Biochemist: The target is PrsF, a minor fimbrial protein from Serratia, possibly just one domain of it. The starting design is an 81-residue minibinder.

Target: MAQKITRCRAAFWLAGMLALGQLPAQATTVNVRVTVLSPPCIINGGRPIEVDFGDEVMTTRIDGANYRRAVNYTLTCSGQSSNGLKLQVQGVASGFDGQLLRTSKDGLGIALLNSGRRWPVNQWLSFTYPAAPTLEAVPVKSASARLTAGEFTAGATMKVDYQ

Starting binder: PSQLIFFDGDFDDFEDDEEDMDGVLYGDDGDEDYFTEKQKKEFKKYFKPKRKERKKRRKKRRKRRKKRRKRRKRASLLARA

Predicted complex (target, then binder):
């Protein structure tokens, strides 16, 4: 008599177990954010690059060909995701020619050369590591330049990035 | 990555020693923000001893030229007598 009806509630527990089986694996939204990183390169062993035109520069011989100097630098990269790199010499352009680097002397700029060809400041140059660009520099004067005595200087930043 | 590049030289066709450069670290036109303070320190570290030596060499060359010019003027005056 009367106790067999209350024991048919065991089917309720099987329905509860089926509902637990529908819990999605906790798929946390994985927000993959790819930050564009600089290539893992060391420029010139971490030292400033120095281009010395010497102490016997004749202002009358500055013609965009005389006093050409190599820009000697090293580039060492390891663990880069690509060998497709680019290089820029970033600096203040001269007032008389926007392709030239400004110097401490009015009417004197510095032209950069890539493999003997004029290459503007602030322009990217693509290359494939480890074959780094061959760079040179040469002083250039304005036709109206009145160069003053003393030292001339210029500064820039070499930058390396992925293409 | 980035790295500084410094370019420098000295003119040798002037006779006047009075025009020492105060703007060696900066552009002539008063571009005071051209380099950061860290970059200015780095430039001073590498350039300062080189500038000092270059200045000495320039003064020495100009003194030699002055002496040679005086000798030539004396020789020219003696040849005219």
């Amino acid at each position: 008599m009367a106790q067999k009806i209350t024991r048919c509630r065991a089917a309720f527990w099987l329905a509860g177990m089926l509902a637990l089986g529908q819990l999605p694996a906790q798929a946390t939204t994985v927000n993959v954010r790819v930050t564009v990183l600089s290539p893992p390169c060391i420029i010139n062993g971490g030292r400033p690059i120095e281009v010395d035109f010497g102490d016997e520069v004749m202002t009358t011989r500055i013609d965009g060909a005389n006093y050409r100097r190599a820009v000697n630098y090293t580039l060492t990269c390891s663990g880069q995701s690509s060998n497709g790199l680019k290089l820029q010499v970033q600096g203040v352009a001269s007032g008389f020619d926007g392709q030239l680097l400004r110097t401490s002397k009015d009417g004197l700029g510095i032209a950069l050369l890539n493999s003997g060809r004029r290459w503007p400041v602030n322009q990217w140059l693509s290359f494939t590591y480890p074959a780094a660009p061959t760079l040179e520099a040469v002083p250039v004067k304005s036709a109206s330049a009145r160069l003053t005595a003393g030292e001339f200087t210029a500064g820039a930043t070499m930058k390396v990035d992925y293409q | 990555p980035s790295q500084l590049i410094f370019f420098d030289g000295d003119f040798d066709d002037f006779e006047d020693d009075e025009e020492d450069m105060d703007g060696v670290l900066y552009g002539d036109d008063g571009d005071e923000d051209y380099f950061t303070e860290k970059q200015k320190k780095e430039f001073k570290k590498y350039f300062k001893p080189k500038r000092k030596e270059r200045k000495k060499r320039r003064k020495k060359r100009r003194k030699r030229r002055k002496k040679r010019r005086k000798r030539r003027k004396r020789a020219s005056l003696l040849a005219r007598a």

Where is the site?

Structural biologist: The binder's N-terminal strand lies between two target stretches, roughly I49 to T59 and G150 to V160, hydrogen-bonding to both backbones. Its loops and a helix lie alongside. All structures and binding outcomes here are computed, not measured. Each variant is built on, and compared with, the best design so far, the reference.

Biochemist: Binder F6 touches target P48, D8 sits near target D52, D13 hydrogen-bonds to target T59, and R51 forms a salt bridge with target E151. With F6W/D8F/D13L/R51N, would predicted binding get stronger?

Structural biologist: No, it would weaken. W6 reaches target T153 and F8 meets V51 and D52, but the T59 hydrogen bonds and the salt bridge disappear. Those polar losses may outweigh the added surface.

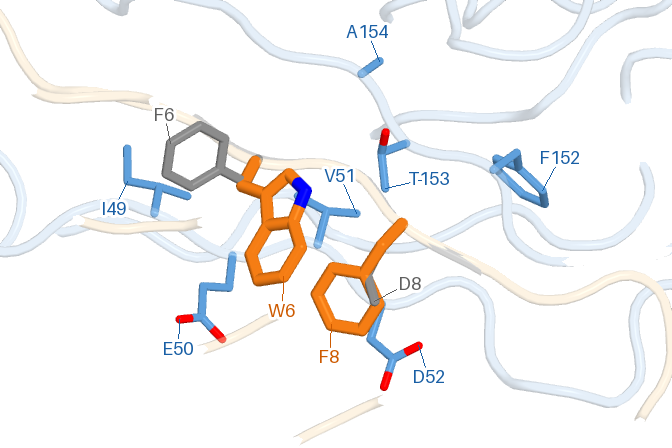
D8F and F6W near target V51, D52 and T153, with old side chains gray, new ones orange and target residues blue. These views use one predicted model apiece and draw its polar contacts as dashes; the text goes by what most predictions agree on, which may be fewer bonds.

Biochemist: Binder I5 rests against target I49, V89 and M158, while R58 grazes target E151. What's the predicted outcome of I5M/R58E?

Structural biologist: A reduction. M5 keeps those neighbours and adds target A156 and T157, so extra contact is no guarantee. Methionine's flexibility may cost something, as may the charge reversal near an acidic patch.

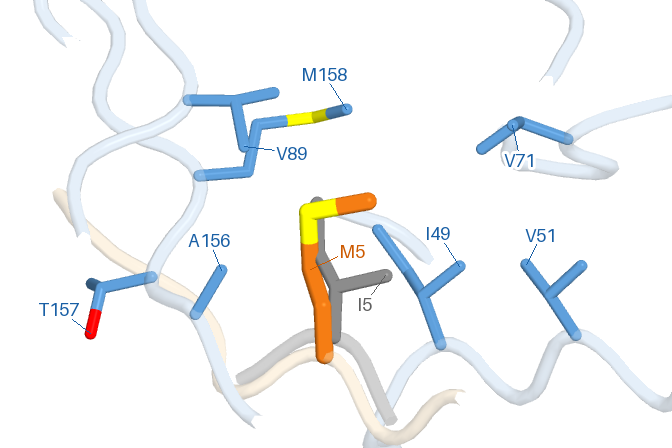
I5M among target I49, V89, A156 and M158.

Biochemist: Binder F11 sits among target V57, T59, K105, L147 and F152, and D31 only brushes target R102. Is the predicted effect of F11L/D31Y positive, negative or null?

Structural biologist: Positive, so this becomes the reference. L11 keeps most of those neighbours and gains target L108 and A149. Y31 lies against target V92 and R102, hydrogen-bonding to the latter's backbone. Either a better pocket fit or the new loop anchor could be responsible.

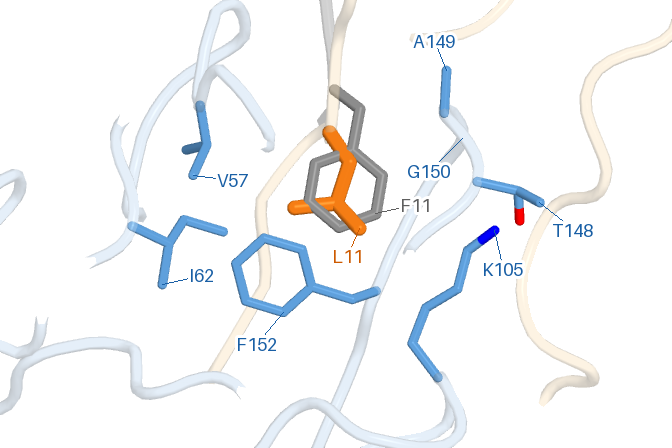
F11L beside target V57, K105, A149 and F152.

Biochemist: Next is D8E/D20L/Y31Q/R58E. Binder D8 is near target D52, Y31 holds target V92 and R102, and D20 and R58 make only glancing contacts. Does this reduce the predicted hold?

Structural biologist: Yes, sharply. E8 presses its negative charge against target D52, Q31 trades R102 for A93, and L20 and E58 find no lasting partner. Repulsion and the lost aromatic anchor are plausible causes.

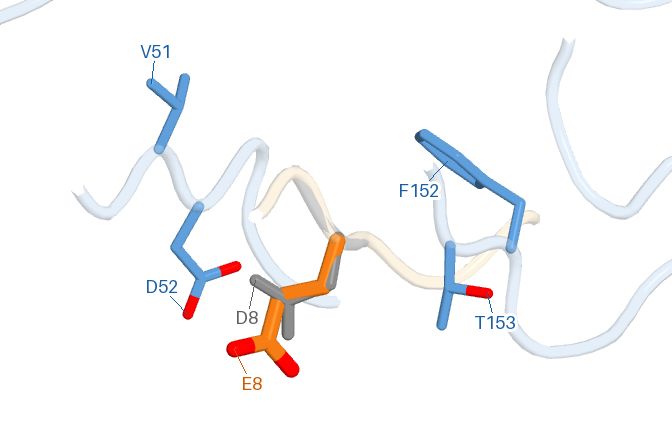
D8E beside target V51, D52 and T153.

Biochemist: Binder G9 pairs with the backbone of target F152, and D12 with those of V57 and T59. R51 bridges to target E151, which R58 skims. Is predicted binding preserved, improved or reduced following G9D/D12E/R51Q/R58Q?

Structural biologist: Greatly reduced, and no reliable complex emerges, so there are no new contacts to read. I suspect the aspartate: position 9 faces into the groove, where a charged side chain would be hard to bury.

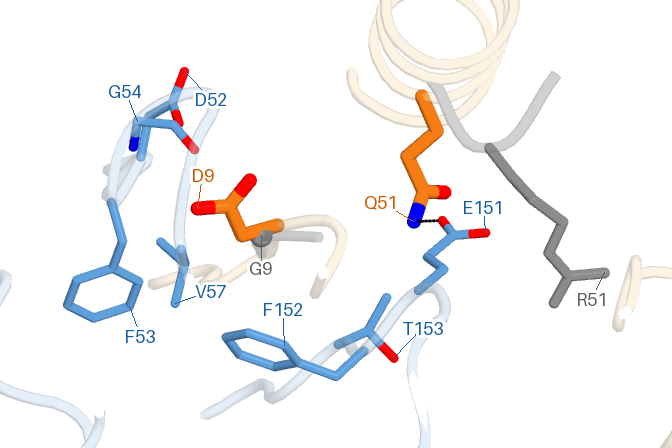
G9D and R51Q with target D52, F53, E151 and F152.

Biochemist: Binder S2 lightly touches target T157 and K159, among others, while D22, R51 and, faintly, R58 meet target E151. With S2P/D22E/R51Y/R58L, would predicted binding strengthen?

Structural biologist: No, it would weaken greatly. P2 settles against target T157 and K159, but binder P1 loses its grip on P39, C41 and V160, and the other three new residues make no stable contact. Proline may distort the strand's end just as the E151 interactions vanish.

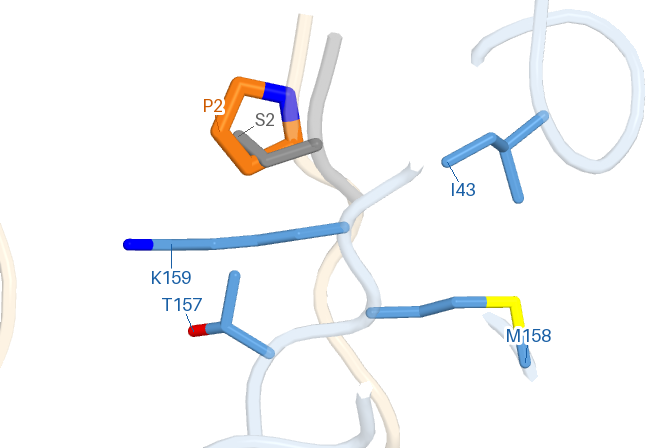
S2P near target I43, T157 and K159.

Biochemist: Binder Q3 contacts target I43 and G46 to P48, L4 pairs with I49, and F14 touches M58. F7 is buried among target V51, F53, L101, I110, A137 and A154. What's the predicted outcome of Q3Y/L4W/F7E/F14I?

Structural biologist: A large reduction, with no dependable placement of the binder. Putting glutamate into that hydrophobic pocket is the likeliest cause, although three other mutations come with it.

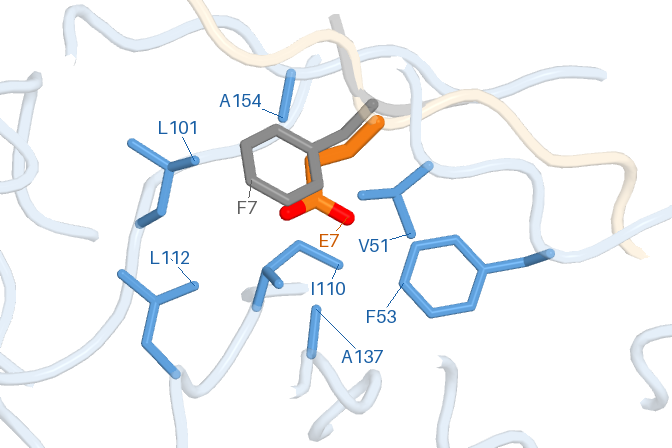
F7E among target V51, F53, L101 and I110.

Biochemist: Now P1Q/F7L/D8T/M21N. Binder P1 meets target P39, C41 and V160, F7 fills that pocket, D8 neighbours target D52, and M21 bonds through its backbone to target K105. Is the predicted effect positive, negative or null?

Structural biologist: Positive, and all four carry forward into the new reference. Q1 hydrogen-bonds to the backbone of target P39. L7 reaches less deeply but retains V51, F53, I110 and A154. T8 removes the like charge beside D52 and bonds to the F152 backbone, while N21 adds bonds to T148 and A149. Binder Y26 also settles onto target T153 to G155. Less repulsion and more hydrogen bonding probably help, but no mutation is isolated.

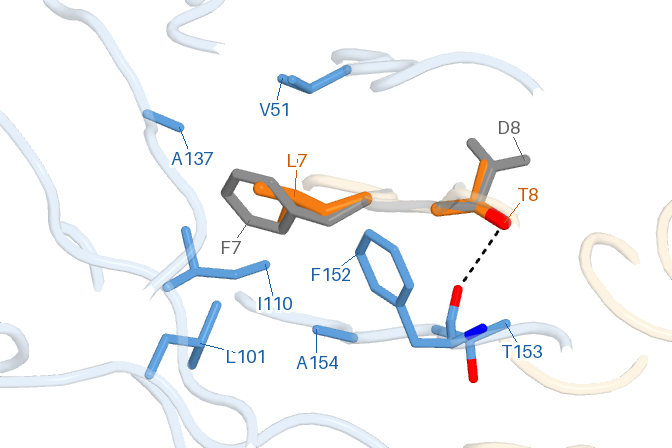
F7L and D8T with target V51, I110, F152 and A154.

Biochemist: Binder Q3 hydrogen-bonds to the backbone of target G46 and R47, N21 to target T148, and Y46 to target E50. V24 grazes target S104. Does Q3G/N21Q/V24S/Y46H loosen the predicted hold?

Structural biologist: Yes, the hold is reduced. G3 keeps only its backbone pairing with target M158, and Q21 touches T148 without the hydrogen bond. H46 still bonds to E50, and S24 stays marginal, so the losses at 3 and 21 seem the better explanation.

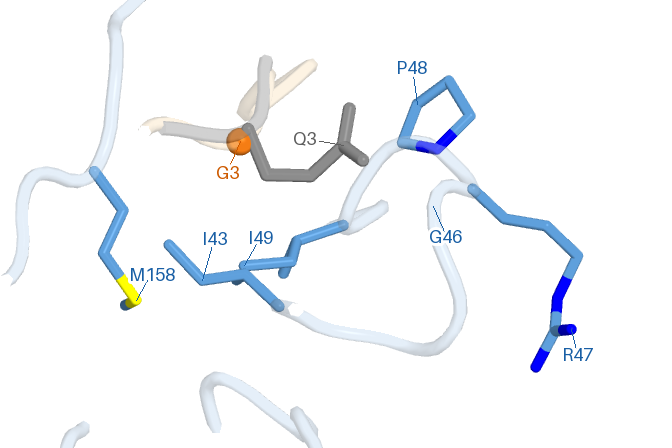
Q3G beside target I43, G46, R47 and P48.

Biochemist: Binder I5 now touches target I49, V89, A156 and M158, and F43 covers target G155. Is predicted binding preserved, improved or reduced following I5L/F43W?

Structural biologist: Reduced. W43 adds target A156, but L5 loses M158 and binder L7 slips off I110. Isoleucine's beta-branched shape may suit this strand and pocket better.

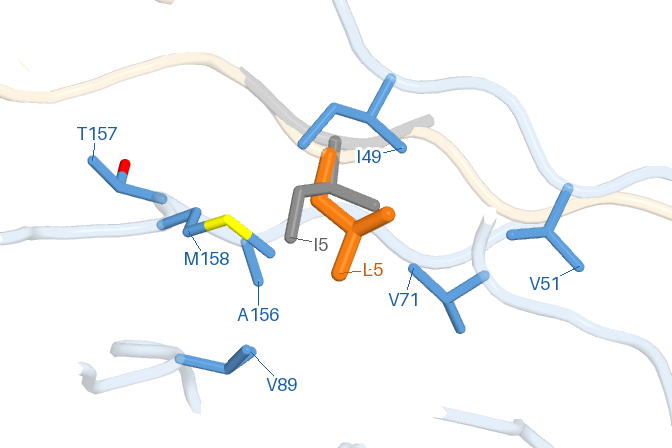
I5L among target I49, V89, A156 and M158.

Biochemist: Besides I5 in its pocket, binder D12 lies near target E56, R65 forms a salt bridge with E56, and E32 has no regular partner. With I5Y/D12L/E32Q/R65Q, would predicted binding get stronger?

Structural biologist: No, far weaker. Y5 extends to target V51 and V71, perhaps crowding the pocket and burying its hydroxyl. L12 keeps the backbone pairing and removes a like charge, but Q65 gives up the salt bridge. Q32 remains unengaged.

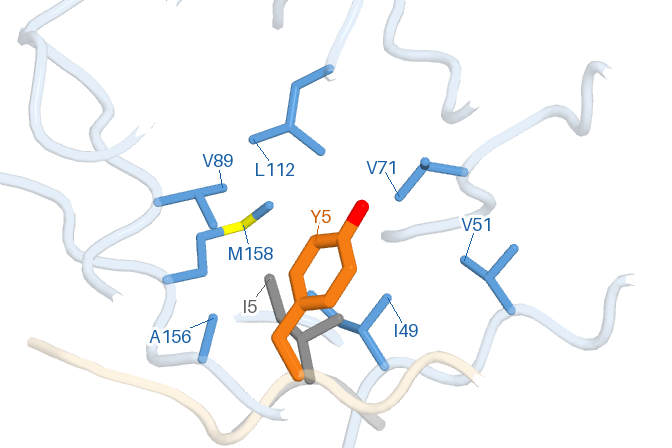
I5Y among target I49, V51, V71 and V89.

Biochemist: Binder G9 contributes only backbone pairing with target F152, and F14 touches target M58. What's the predicted outcome of G9F/F14V?

Structural biologist: A large reduction. V14 still touches M58, while F9 pushes in among target F53, T103, L108, I110, P139 and F152. Binder T8 and D10 lose hydrogen bonds to the target backbone, suggesting that the ring wedges the strand out of place.

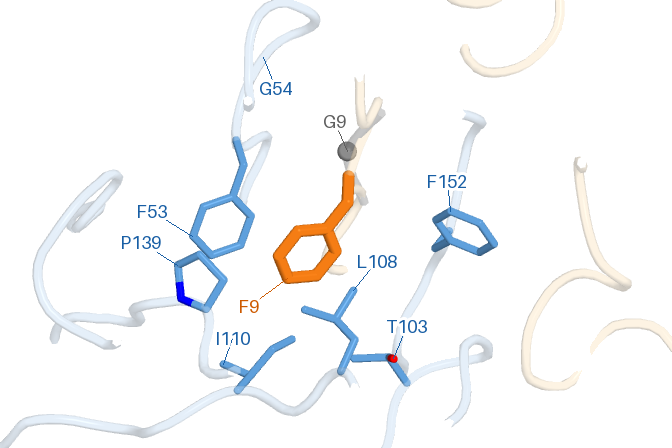
G9F among target F53, L108, I110 and F152.

Biochemist: Binder Q1 bonds to the backbone of target P39, I5 and L7 occupy their pockets, and G23 makes no consistent contact. Is the predicted effect of Q1R/I5L/L7V/G23T positive, negative or null?

Structural biologist: Strongly negative. R1 shifts its bond to target C41, and T23 gains bonds to S104. But L5 again loses M158, and V7 loses V51. Two underfilled neighbouring pockets could explain it.

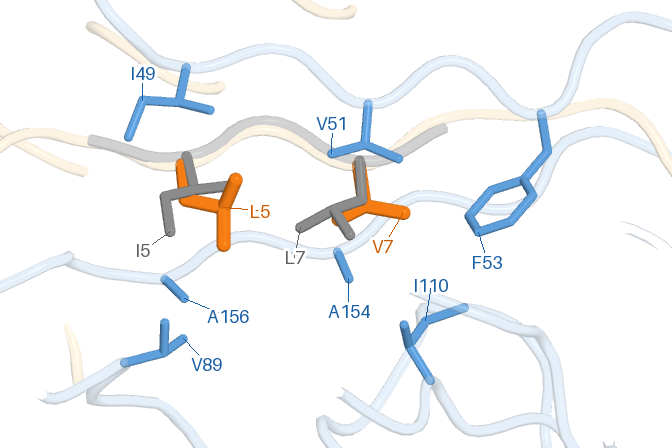
L7V and I5L with target I49, V51, F53 and I110.

Biochemist: Binder L4 pairs with target I49, N21 bonds to target T148, V24 skims target S104, and R54 bridges to target D52, D55 and E151. Does L4M/N21V/V24D/R54K reduce the predicted hold?

Structural biologist: Yes, greatly. M4 and D24 change little, but V21 loses the T148 bond, K54 keeps only D52, and binder Y26 leaves its patch. Arginine's broad charged head probably spans those acids better than lysine can.

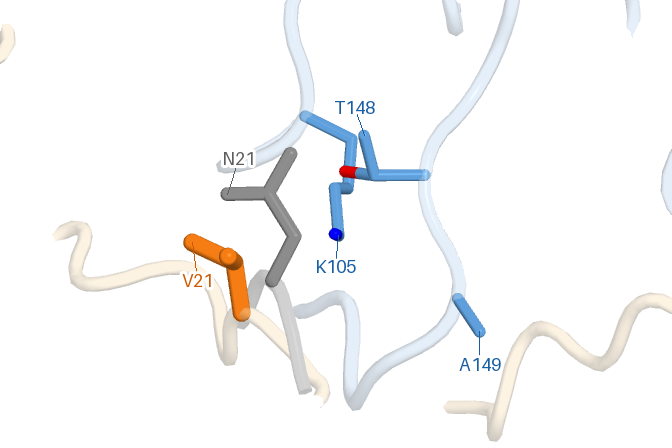
N21V beside target K105, T148 and A149.

Biochemist: Take Q1R/F14Q/Y26R/R57L. Binder Q1 bonds to target P39, F14 touches M58, Y26 covers target T153 to G155, and R57 forms a salt bridge with D55. Is predicted binding preserved, improved or reduced?

Structural biologist: Greatly reduced. R1 bonds to the backbones of target P39 and C41, and Q14 retains M58. However, R26 makes no lasting contact, and L57 touches D55 without a charge to offer. Those two losses are the likelier causes.

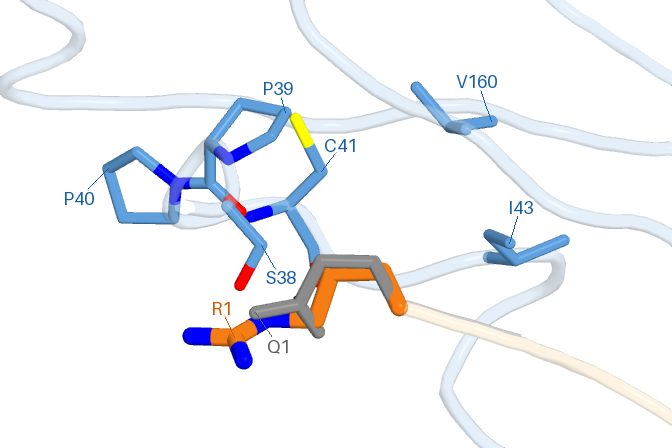
Q1R near target P39, C41 and V160.

Biochemist: Binder Y31 lies against target V92 and R102, and F35 against V92 and A156. With Y31W/F35Y, would predicted binding strengthen?

Structural biologist: No, it would stay about the same, and the reference stands. W31 keeps both partners, while Y35 keeps V92 and trades A156 for a hydrogen bond to the G155 backbone. This patch seems to accept different aromatic rings.

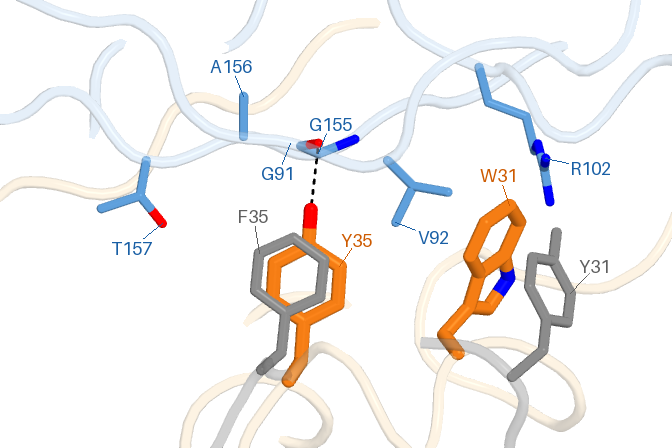
Y31W and F35Y near target V92, R102 and G155, with the old binder laid onto the new pose.

Biochemist: Binder Y46 hydrogen-bonds to target E50, and F47 rests on target T153 and A154. What's the predicted outcome of Y46E/F47L?

Structural biologist: A reduction. E46 puts a like charge beside E50, and L47 loses A154. Binder K50 gains a salt bridge to E50, apparently too little to compensate.

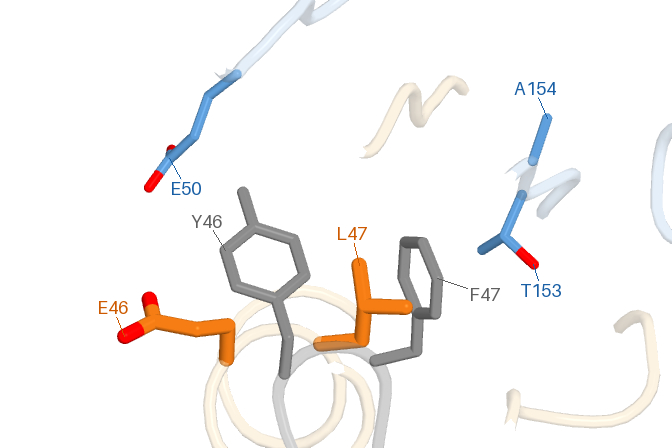
F47L and Y46E with target E50, T153 and A154.

Biochemist: Which design is best overall?

Structural biologist: The one carrying P1Q/F7L/D8T/F11L/M21N/D31Y. Its predicted binding is far better than the start's, and its interface is modelled with confidence.

Final binder: QSQLIFLTGDLDDFEDDEEDNDGVLYGDDGYEDYFTEKQKKEFKKYFKPKRKERKKRRKKRRKRRKKRRKRRKRASLLARA

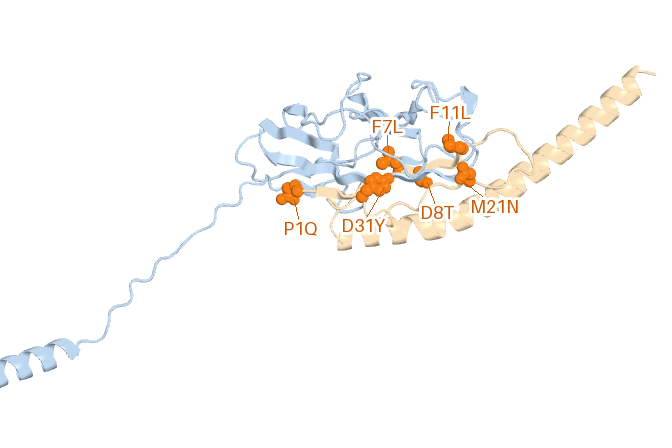
The final complex, with the target pale blue, the binder pale orange and side chains that differ from the start as orange spheres.

Biochemist: So what does this target want from a binder?

Structural biologist: Since mutations always come in groups, preferences at single positions are inferences. The predictions favor a strand paired along both edges of the groove, with well-fitted hydrophobic side chains pointing inward: isoleucine at binder position 5, leucine at 7 and 11, and glycine left at 9. They favor neutral hydrogen-bonding residues at Q1, Q3, T8 and N21, and aromatics at 26, 31, 35, 46 and 47 against the flanking surface. Helix arginines, notably 51, 54, 57 and 65, complement target D52, D55, E56 and E151.

They disfavor charge in the groove, bulky rings at 5 or 9, acids beside target E50 or D52, and loss of the helix salt bridges. Added contacts tend not to pay when they disturb the strand's backbone pairing.